Designing a minibinder for a bacterial HTH merR-type protein

A tyrosine on one of the target's helices is where we begin, because several side chains of our starting binder gather around it. The target is a bacterial HTH merR-type domain-containing protein, and the design is an 83-residue minibinder. Every structure and outcome you will meet here is computed, not measured.

Here is the target: MTIGKFSKITAISTYTLRYYEKKGLIHVNRDSAGRRDYCESDMEWVKFIQRLKETGMLLRDNRHYSELRYEGDATMGERMELLVFHRKSVVEEKKRWDEYLKNLDGKIAFYRDNIQ

And here is the starting binder: MTFEERIREAVARLNARGVRIVPEFLEDDGEPFVGFEIENRGAAAAPLVEGRSETASFRFRRRLYTITLLPDGDLVLRIEPLQ

Structure prediction before any mutation:
Amino acid sequence: MTIGKFSKITAISTYTLRYYEKKGLIHVNRDSAGRRDYCESDMEWVKFIQRLKETGMLLRDNRHYSELRYEGDATMGERMELLVFHRKSVVEEKKRWDEYLKNLDGKIAFYRDNIQ
Amino acid sequence: MTFEERIREAVARLNARGVRIVPEFLEDDGEPFVGFEIENRGAAAAPLVEGRSETASFRFRRRLYTITLLPDGDLVLRIEPLQ
């Protein structure tokens, strides 16, 4: 499918899709006219890339993961190790939000106890 | 003033917000393409709870260029023709 159709289906701008390709996050086939030709597996891959990015993975780490994925099944162990390392960052962010929530709950309890 | 200088100036206005944005000057199918790397994304993520976008715009060769820093820390470049 074209970049325009893929952009609409994924809700990812054509600018972002082109940038992902330039940074090596996705490898996009070209049709006989030289236009980008996305497939269904590209959709699942792009959604995964975005999830990693949303959880704070740096672009260079995401690119490294993508390079390993395109090398095939032999790199499965290395890809797992990258995700395990990223998990540590996600755990630290979760701890920060747990602390924020605890502080917010304390503030709410204070107001609840002092409402006249 | 060159296109690259305009981009760097616009990025500098956004960087005053405490993020570190580095422009990259690339090509896509033979046409100029500008990408943006955020070097301190992890550190900047928490302040984005305000839910605000920040923009920097400029005109170059009859087009309007708008760089938008989204609340999630992503950047988008939008290019629009001028009448």

That tyrosine is the target's Y15. The same helix offers Y19 and the positively charged R18, K22 and K23, while a second patch includes K53 and L59. Names like these mean target residues unless I call them the binder's. Changes and positions always refer to the binder, and each step starts from the best design so far.

Step 1. We change E to D at positions 24 and 27, in strand 1, and L to V at position 75, in strand 6. The first glutamate hydrogen-bonds to Y19 and pairs with K23, the second bonds to K22 through its backbone, and the leucine grazes Y15. The variant is predicted to keep about the affinity of the starting design, which we retain. These contacts all survive, suggesting that shorter side chains suffice, although the binder's F36 loses its backbone hydrogen bond to Y19.

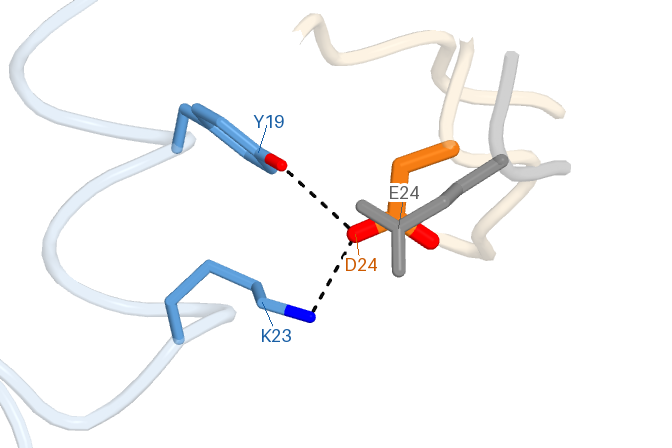
E to D at position 24 beside the target's Y19 and K23, with the old side chain gray, the new one orange and target residues blue. Throughout, dashed lines are the polar contacts of just the one model drawn; a bond that most other predictions lack is treated as absent in the text.

Step 2. Now take F to L at position 33, E to A at position 37 and R to A at position 41. In strand 2, the phenylalanine lies against Y15, R18 and Y19, and the glutamate against L59; the arginine, in strand 3, brushes K53. This variant is expected to bind less avidly than the best design so far. It cannot be placed confidently on the target. Losing the broad aromatic ring may matter, but the changes cannot be separated.

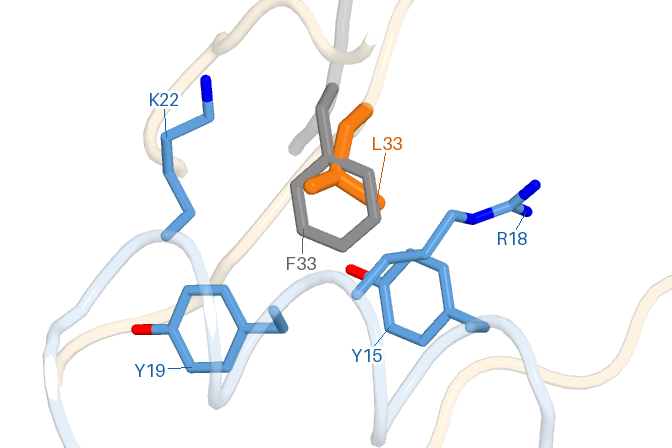
F to L at position 33, with the target's Y15, R18, Y19 and K22.

Step 3. Next comes L to A at position 26, where the strand 1 leucine only just reaches K22. Should this change be adopted, the prediction is that the target will be held far more weakly. No reliable complex emerges. So faint a contact does not explain the loss; perhaps the leucine also steadies the binder's own fold.

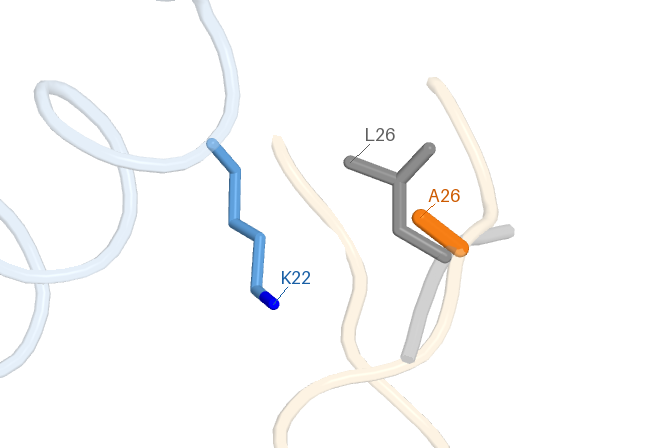
L to A at position 26, next to the target's K22.

Step 4. We combine F to W at position 36, E to A at position 37 and R to E at position 41. The strand 2 phenylalanine rests on Y15 and hydrogen-bonds to Y19 through its backbone, the glutamate meets L59, and the arginine skims K53. Honestly, the modelled mutant looks like a step backward. Its placement is uncertain. The alanine at position 37 is shared with step 2, which makes it a suspect, but the larger ring or reversed charge could also be responsible.

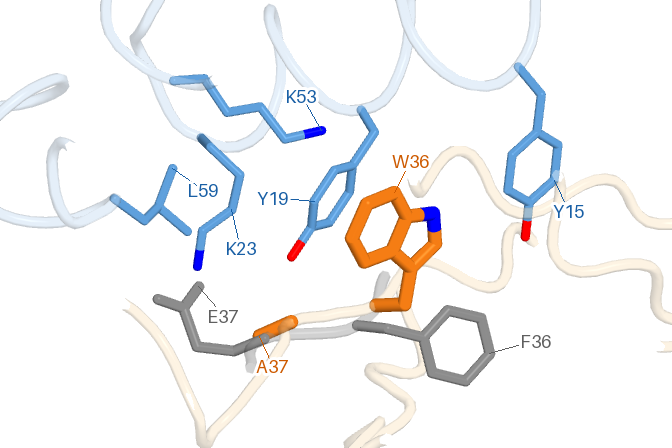
F to W at position 36 and E to A at position 37, among the target's Y15, Y19, K23, K53 and L59.

Step 5. Consider F to Y at positions 33 and 36, with D to K at position 74. Both rings contact Y15 and its surroundings, and the strand 6 aspartate forms a salt bridge with K53. Relative to the best design so far, these changes make the predicted interaction far weaker. We have no trustworthy contacts to inspect. The lysine might repel K53, and the added hydroxyls might be costly to bury.

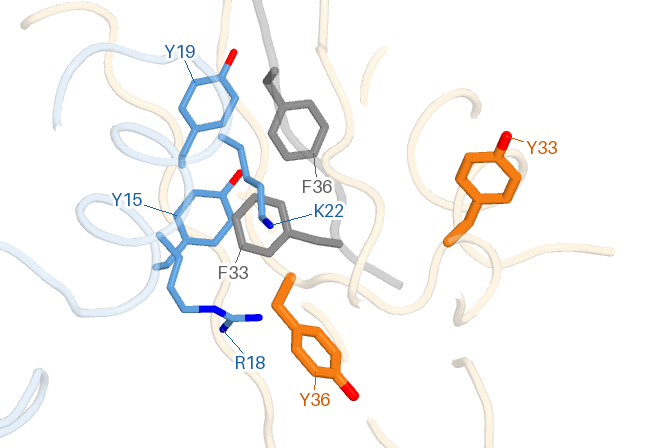
F to Y at positions 33 and 36, laid onto the earlier pose, with the target's Y15, R18, Y19 and K22.

Step 6. Here is R to H at position 41 alone, replacing the arginine that brushes K53. The variant is computed to keep roughly the same affinity, and we stay with the starting design. The histidine settles against L58, apparently trading one modest contact for another.

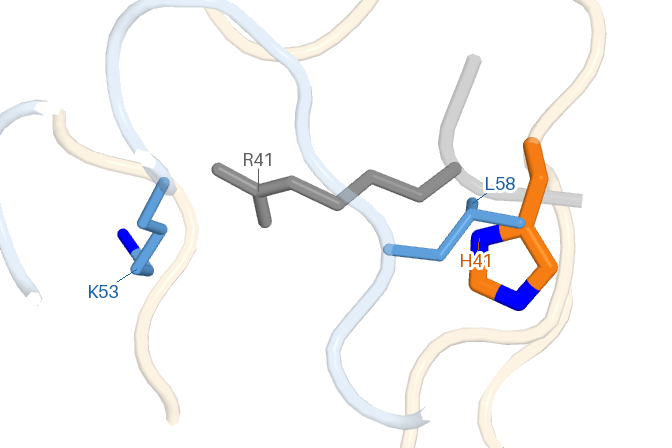
R to H at position 41, with the target's K53 and L58.

Step 7. We try E to Q at position 24, R to N at position 41 and L to R at position 77. The glutamate engages Y19 and K23, the arginine grazes K53, and the strand 6 leucine leans on Y15. The variant is expected to bind far less avidly than the best design so far. Where it would sit is unclear. Removing a salt bridge and putting a charge in place of a greasy contact are both plausible costs.

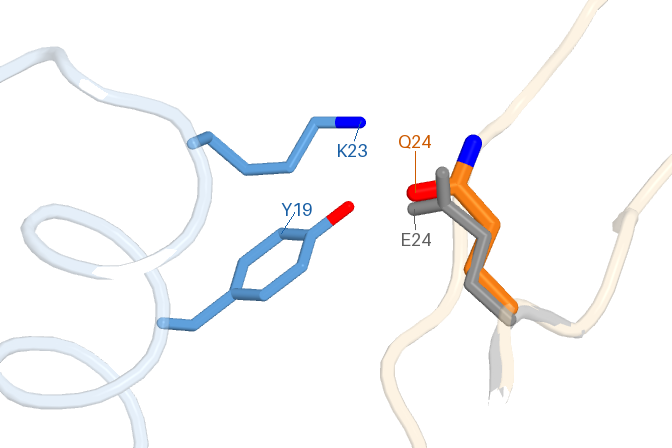
E to Q at position 24, laid onto the earlier pose, with the target's Y19 and K23.

Step 8. Now we change N to D at position 40, R to S at position 41 and L to A at position 75. The asparagine, in a loop, has no steady partner, while the arginine and leucine lightly touch K53 and Y15, respectively. Should these changes be adopted, the target is predicted to be held far more tightly. We carry them forward, and the binder now sits differently. The aspartate lies against L58 and R60, forms a salt bridge with R60, and bonds backbone to backbone with L59. The serine grazes K53 and L59, and the alanine has no lasting contact. An acid suits this basic spot and may anchor the loop, but the smaller side chains could also enable the new pose, which is our reference from here.

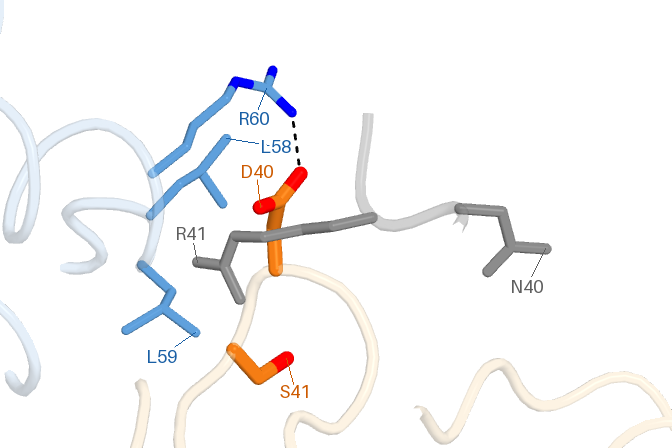
N to D at position 40 and R to S at position 41 near the target's L58, L59 and R60, with the old binder laid onto the new pose.

Step 9. Take D to Q at position 28, E to Q at position 37 and S to R at position 41. The strand 1 aspartate pairs with R18 and R36, the glutamate touches L59 and pairs with R63, and the serine skims K53 and L59. Honestly, in the prediction this mutant looks like a long step backward. No convincing arrangement appears. Neutral glutamines cannot keep those salt bridges, which is a likely cost, though the returning arginine may also fit this pose poorly.

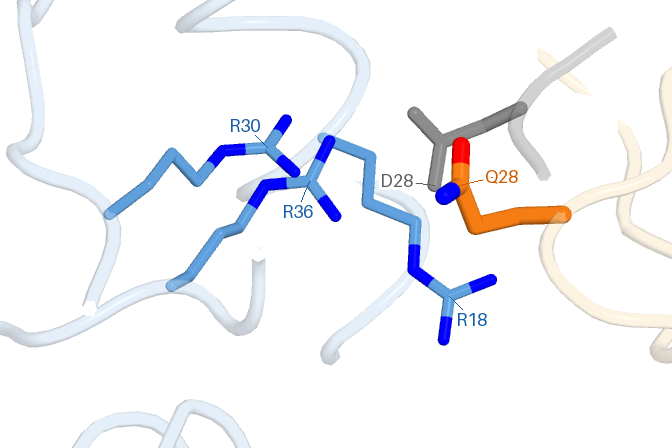
D to Q at position 28, laid onto the earlier pose, with the target's R18, R30 and R36.

Step 10. Next are D to Y at position 28, E to K at position 31 and A to F at position 46. The aspartate pairs with R18 and R36. The strand 2 glutamate also pairs with R18 and hydrogen-bonds to Y15, which the strand 3 alanine grazes. Relative to the best design so far, the computed interaction is far weaker. The tyrosine rests on R18 and bonds to its backbone, the lysine finds no steady partner, and the phenylalanine still only grazes Y15. New contacts elsewhere, with K22 and E54, apparently cannot make up for the lost salt bridges.

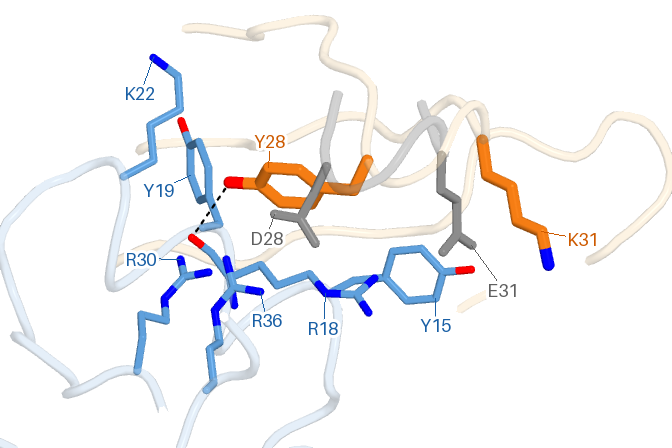
D to Y at position 28 and E to K at position 31, with the target's Y15, R18, Y19, K22, R30 and R36.

Step 11. We change G to S at position 42, a strand 3 glycine that just reaches L59. The variant is predicted to lose a great deal of affinity. The serine makes no steady contact, and the pose shifts: strand 1 gains contacts with K22, but the binder's E31 lets go of Y15. Glycine may permit a backbone shape or close approach that a side chain hinders.

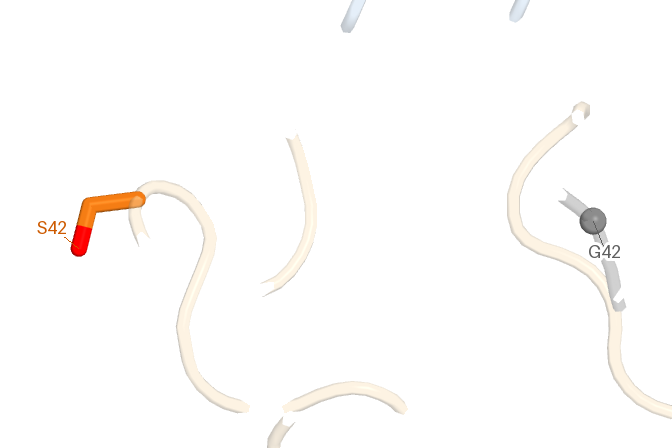
G to S at position 42, with the old binder laid onto the new pose and no target residue close enough to draw.

Step 12. Consider L to F at position 26, D to Y at position 29 and A to P at position 46. The leucine now nestles against Y19 and K22, the loop aspartate has no steady partner, and the alanine brushes Y15. This variant is expected to bind far less avidly than the best design so far. Its orientation is unresolved. Proline could disrupt strand 3, or the phenylalanine could crowd Y19, but neither is tested alone.

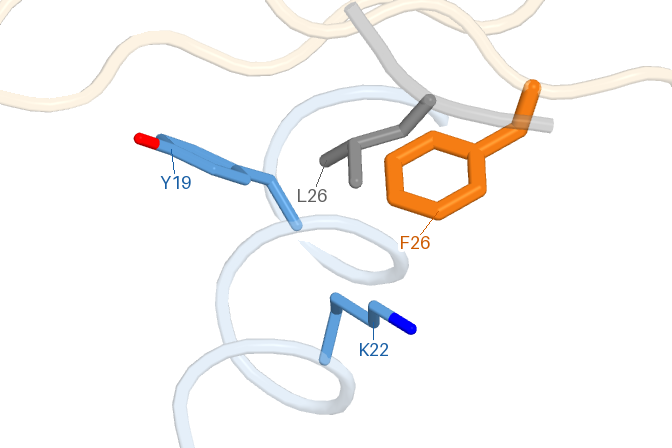
L to F at position 26, laid onto the earlier pose, with the target's Y19 and K22.

Step 13. We try E to G at position 31, F to A at position 36 and G to A at position 42. The glutamate holds Y15 and R18, the phenylalanine skims Y19, and the glycine grazes L59. Should these changes be adopted, the modelled hold on the target will be far weaker. There is no dependable structure to read. The result echoes steps 10 and 11, which replace the same glutamate and glycine, though removing the ring may also loosen the binder's fold.

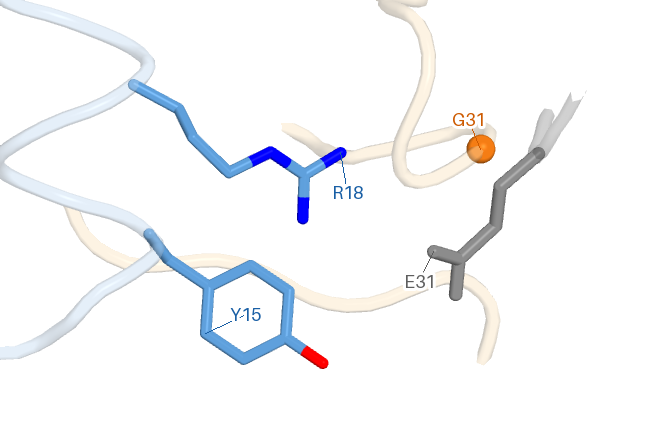
E to G at position 31, with the target's Y15 and R18.

Step 14. Now comes P to L at position 47, where the strand 3 proline sits against Y15. Honestly, the computed mutant looks like a large step backward. The leucine scarcely reaches Y15, and the binder's L26 leaves K22, even as positions 27 and 28 engage that lysine. Proline's compact, rigid ring probably fits the tyrosine better than a flexible side chain does.

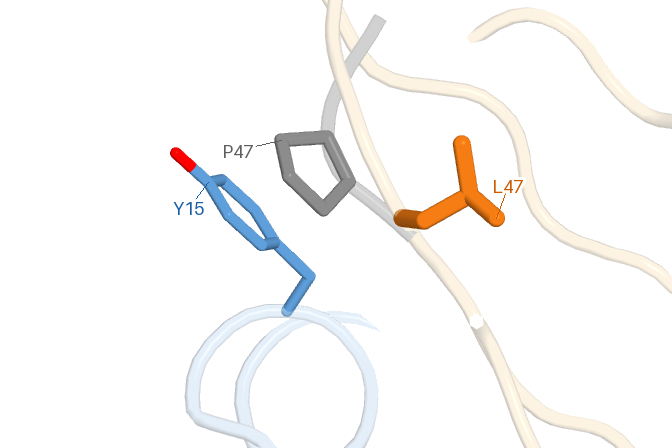
P to L at position 47 beside the target's Y15, with the old binder laid onto the new pose.

Step 15. We change R to K at position 61, a loop residue that rests on G56 and bonds backbone to backbone with K53. Relative to the best design so far, this makes the predicted interaction neither clearly stronger nor weaker, so the arginine stays. Lysine keeps both contacts, presumably because they depend little on the tip of the side chain.

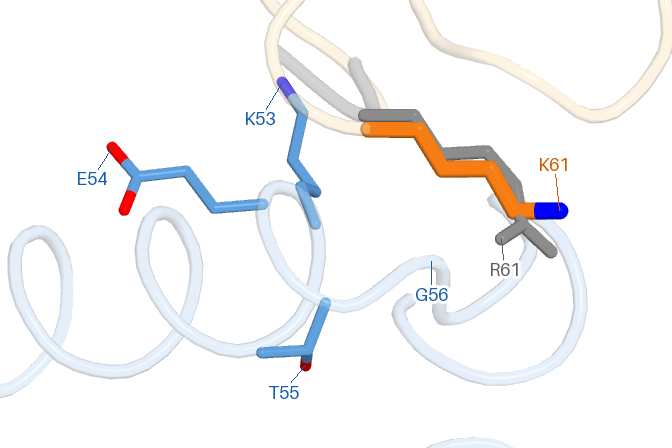
R to K at position 61, with the target's K53, E54, T55 and G56.

Step 16. Take E to S at position 37, A to I at position 45 and F to H at position 58. The glutamate engages L59 and R63. The strand 3 alanine tucks against Y15 and Y19 with its backbone bonded to T16, and the strand 4 phenylalanine brushes K53. The variant is predicted to lose much of its affinity. The serine has no steady partner, the isoleucine touches Y15, T16 and Y19 without the hydrogen bond, and the histidine still brushes K53. The lost salt bridge and hydrogen bond may outweigh new contacts elsewhere with K22 and W97.

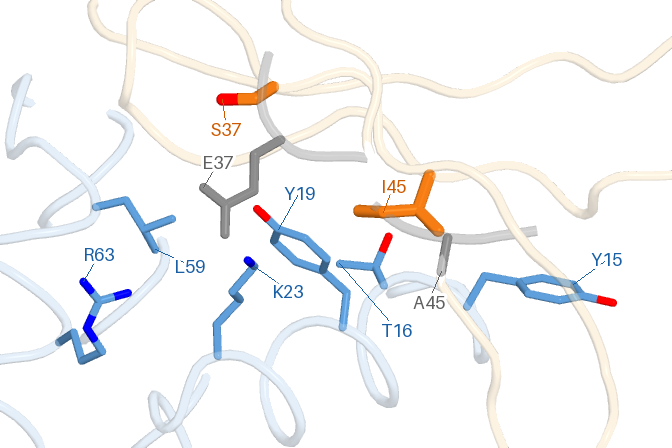
A to I at position 45 and E to S at position 37, with the target's Y15, T16, Y19, K23, L59 and R63.

Step 17. Here is A to M at position 43, where the strand 3 alanine rests on Y19. The variant is expected to bind more avidly than the best design so far, and we keep it. Methionine reaches Y19, Y20, K23, L25 and L59, so its flexible chain seems to fill a largely hydrophobic hollow. Positions 27 and 28 also engage K22, but they do so in steps 11 and 14 too, which makes the filled hollow the likelier explanation.

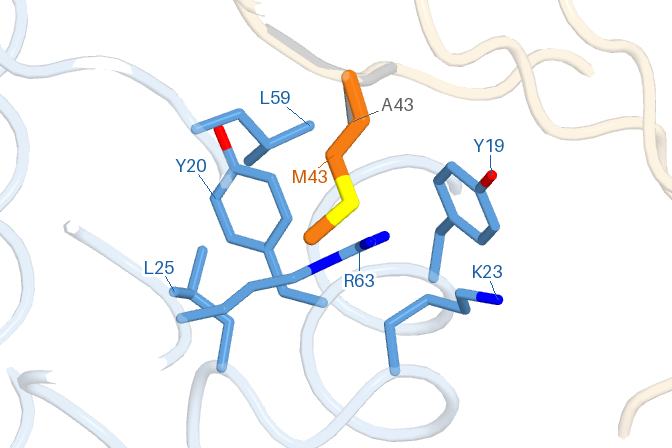
A to M at position 43, with the target's Y19, Y20, K23, L25, L59 and R63.

That gives us the best design overall, carrying N to D at position 40, R to S at position 41, A to M at position 43 and L to A at position 75. Its interface is modelled confidently, and it is predicted to bind far better than the start.

Here is its sequence: MTFEERIREAVARLNARGVRIVPEFLEDDGEPFVGFEIEDSGMAAAPLVEGRSETASFRFRRRLYTITLLPDGDAVLRIEPLQ

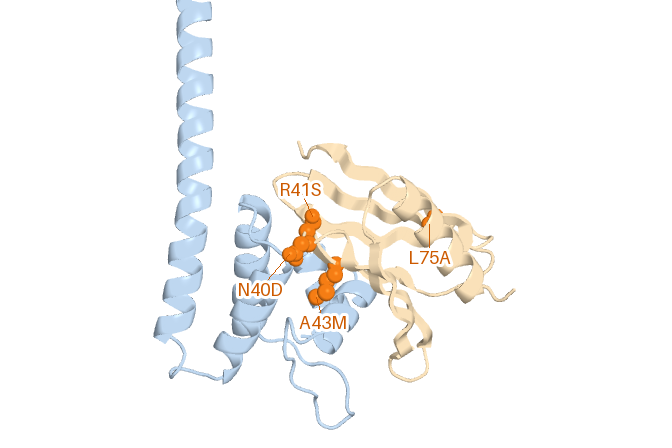
The whole final complex, with the target pale blue, the binder pale orange and the side chains that differ from the start as orange spheres.

So what does this target want? Around its Y15 and Y19, the predictions favor closely fitted nonpolar side chains: leucine at binder position 26, phenylalanine at 33, a small alanine at 45 and proline at 47, with a long methionine at 43 reaching toward L25 and L59.

They also favor acids facing the target's positive charges. Binder positions 28 and 31 share R18, position 28 adds K22 and R36, positions 24 and 37 meet K23, position 37 adds R63, and position 40 meets R60. The binder's F60 and R61 complete the interface around the target's K53 and G56, with lysine serving about as well at position 61.

The predictions argue against shrinking the leucine at position 26, giving the glycine at 42 a side chain, or trading the proline at 47 for leucine. They also discourage neutralizing or reversing the interface acids and enlarging position 45, although those warnings come only from combined changes.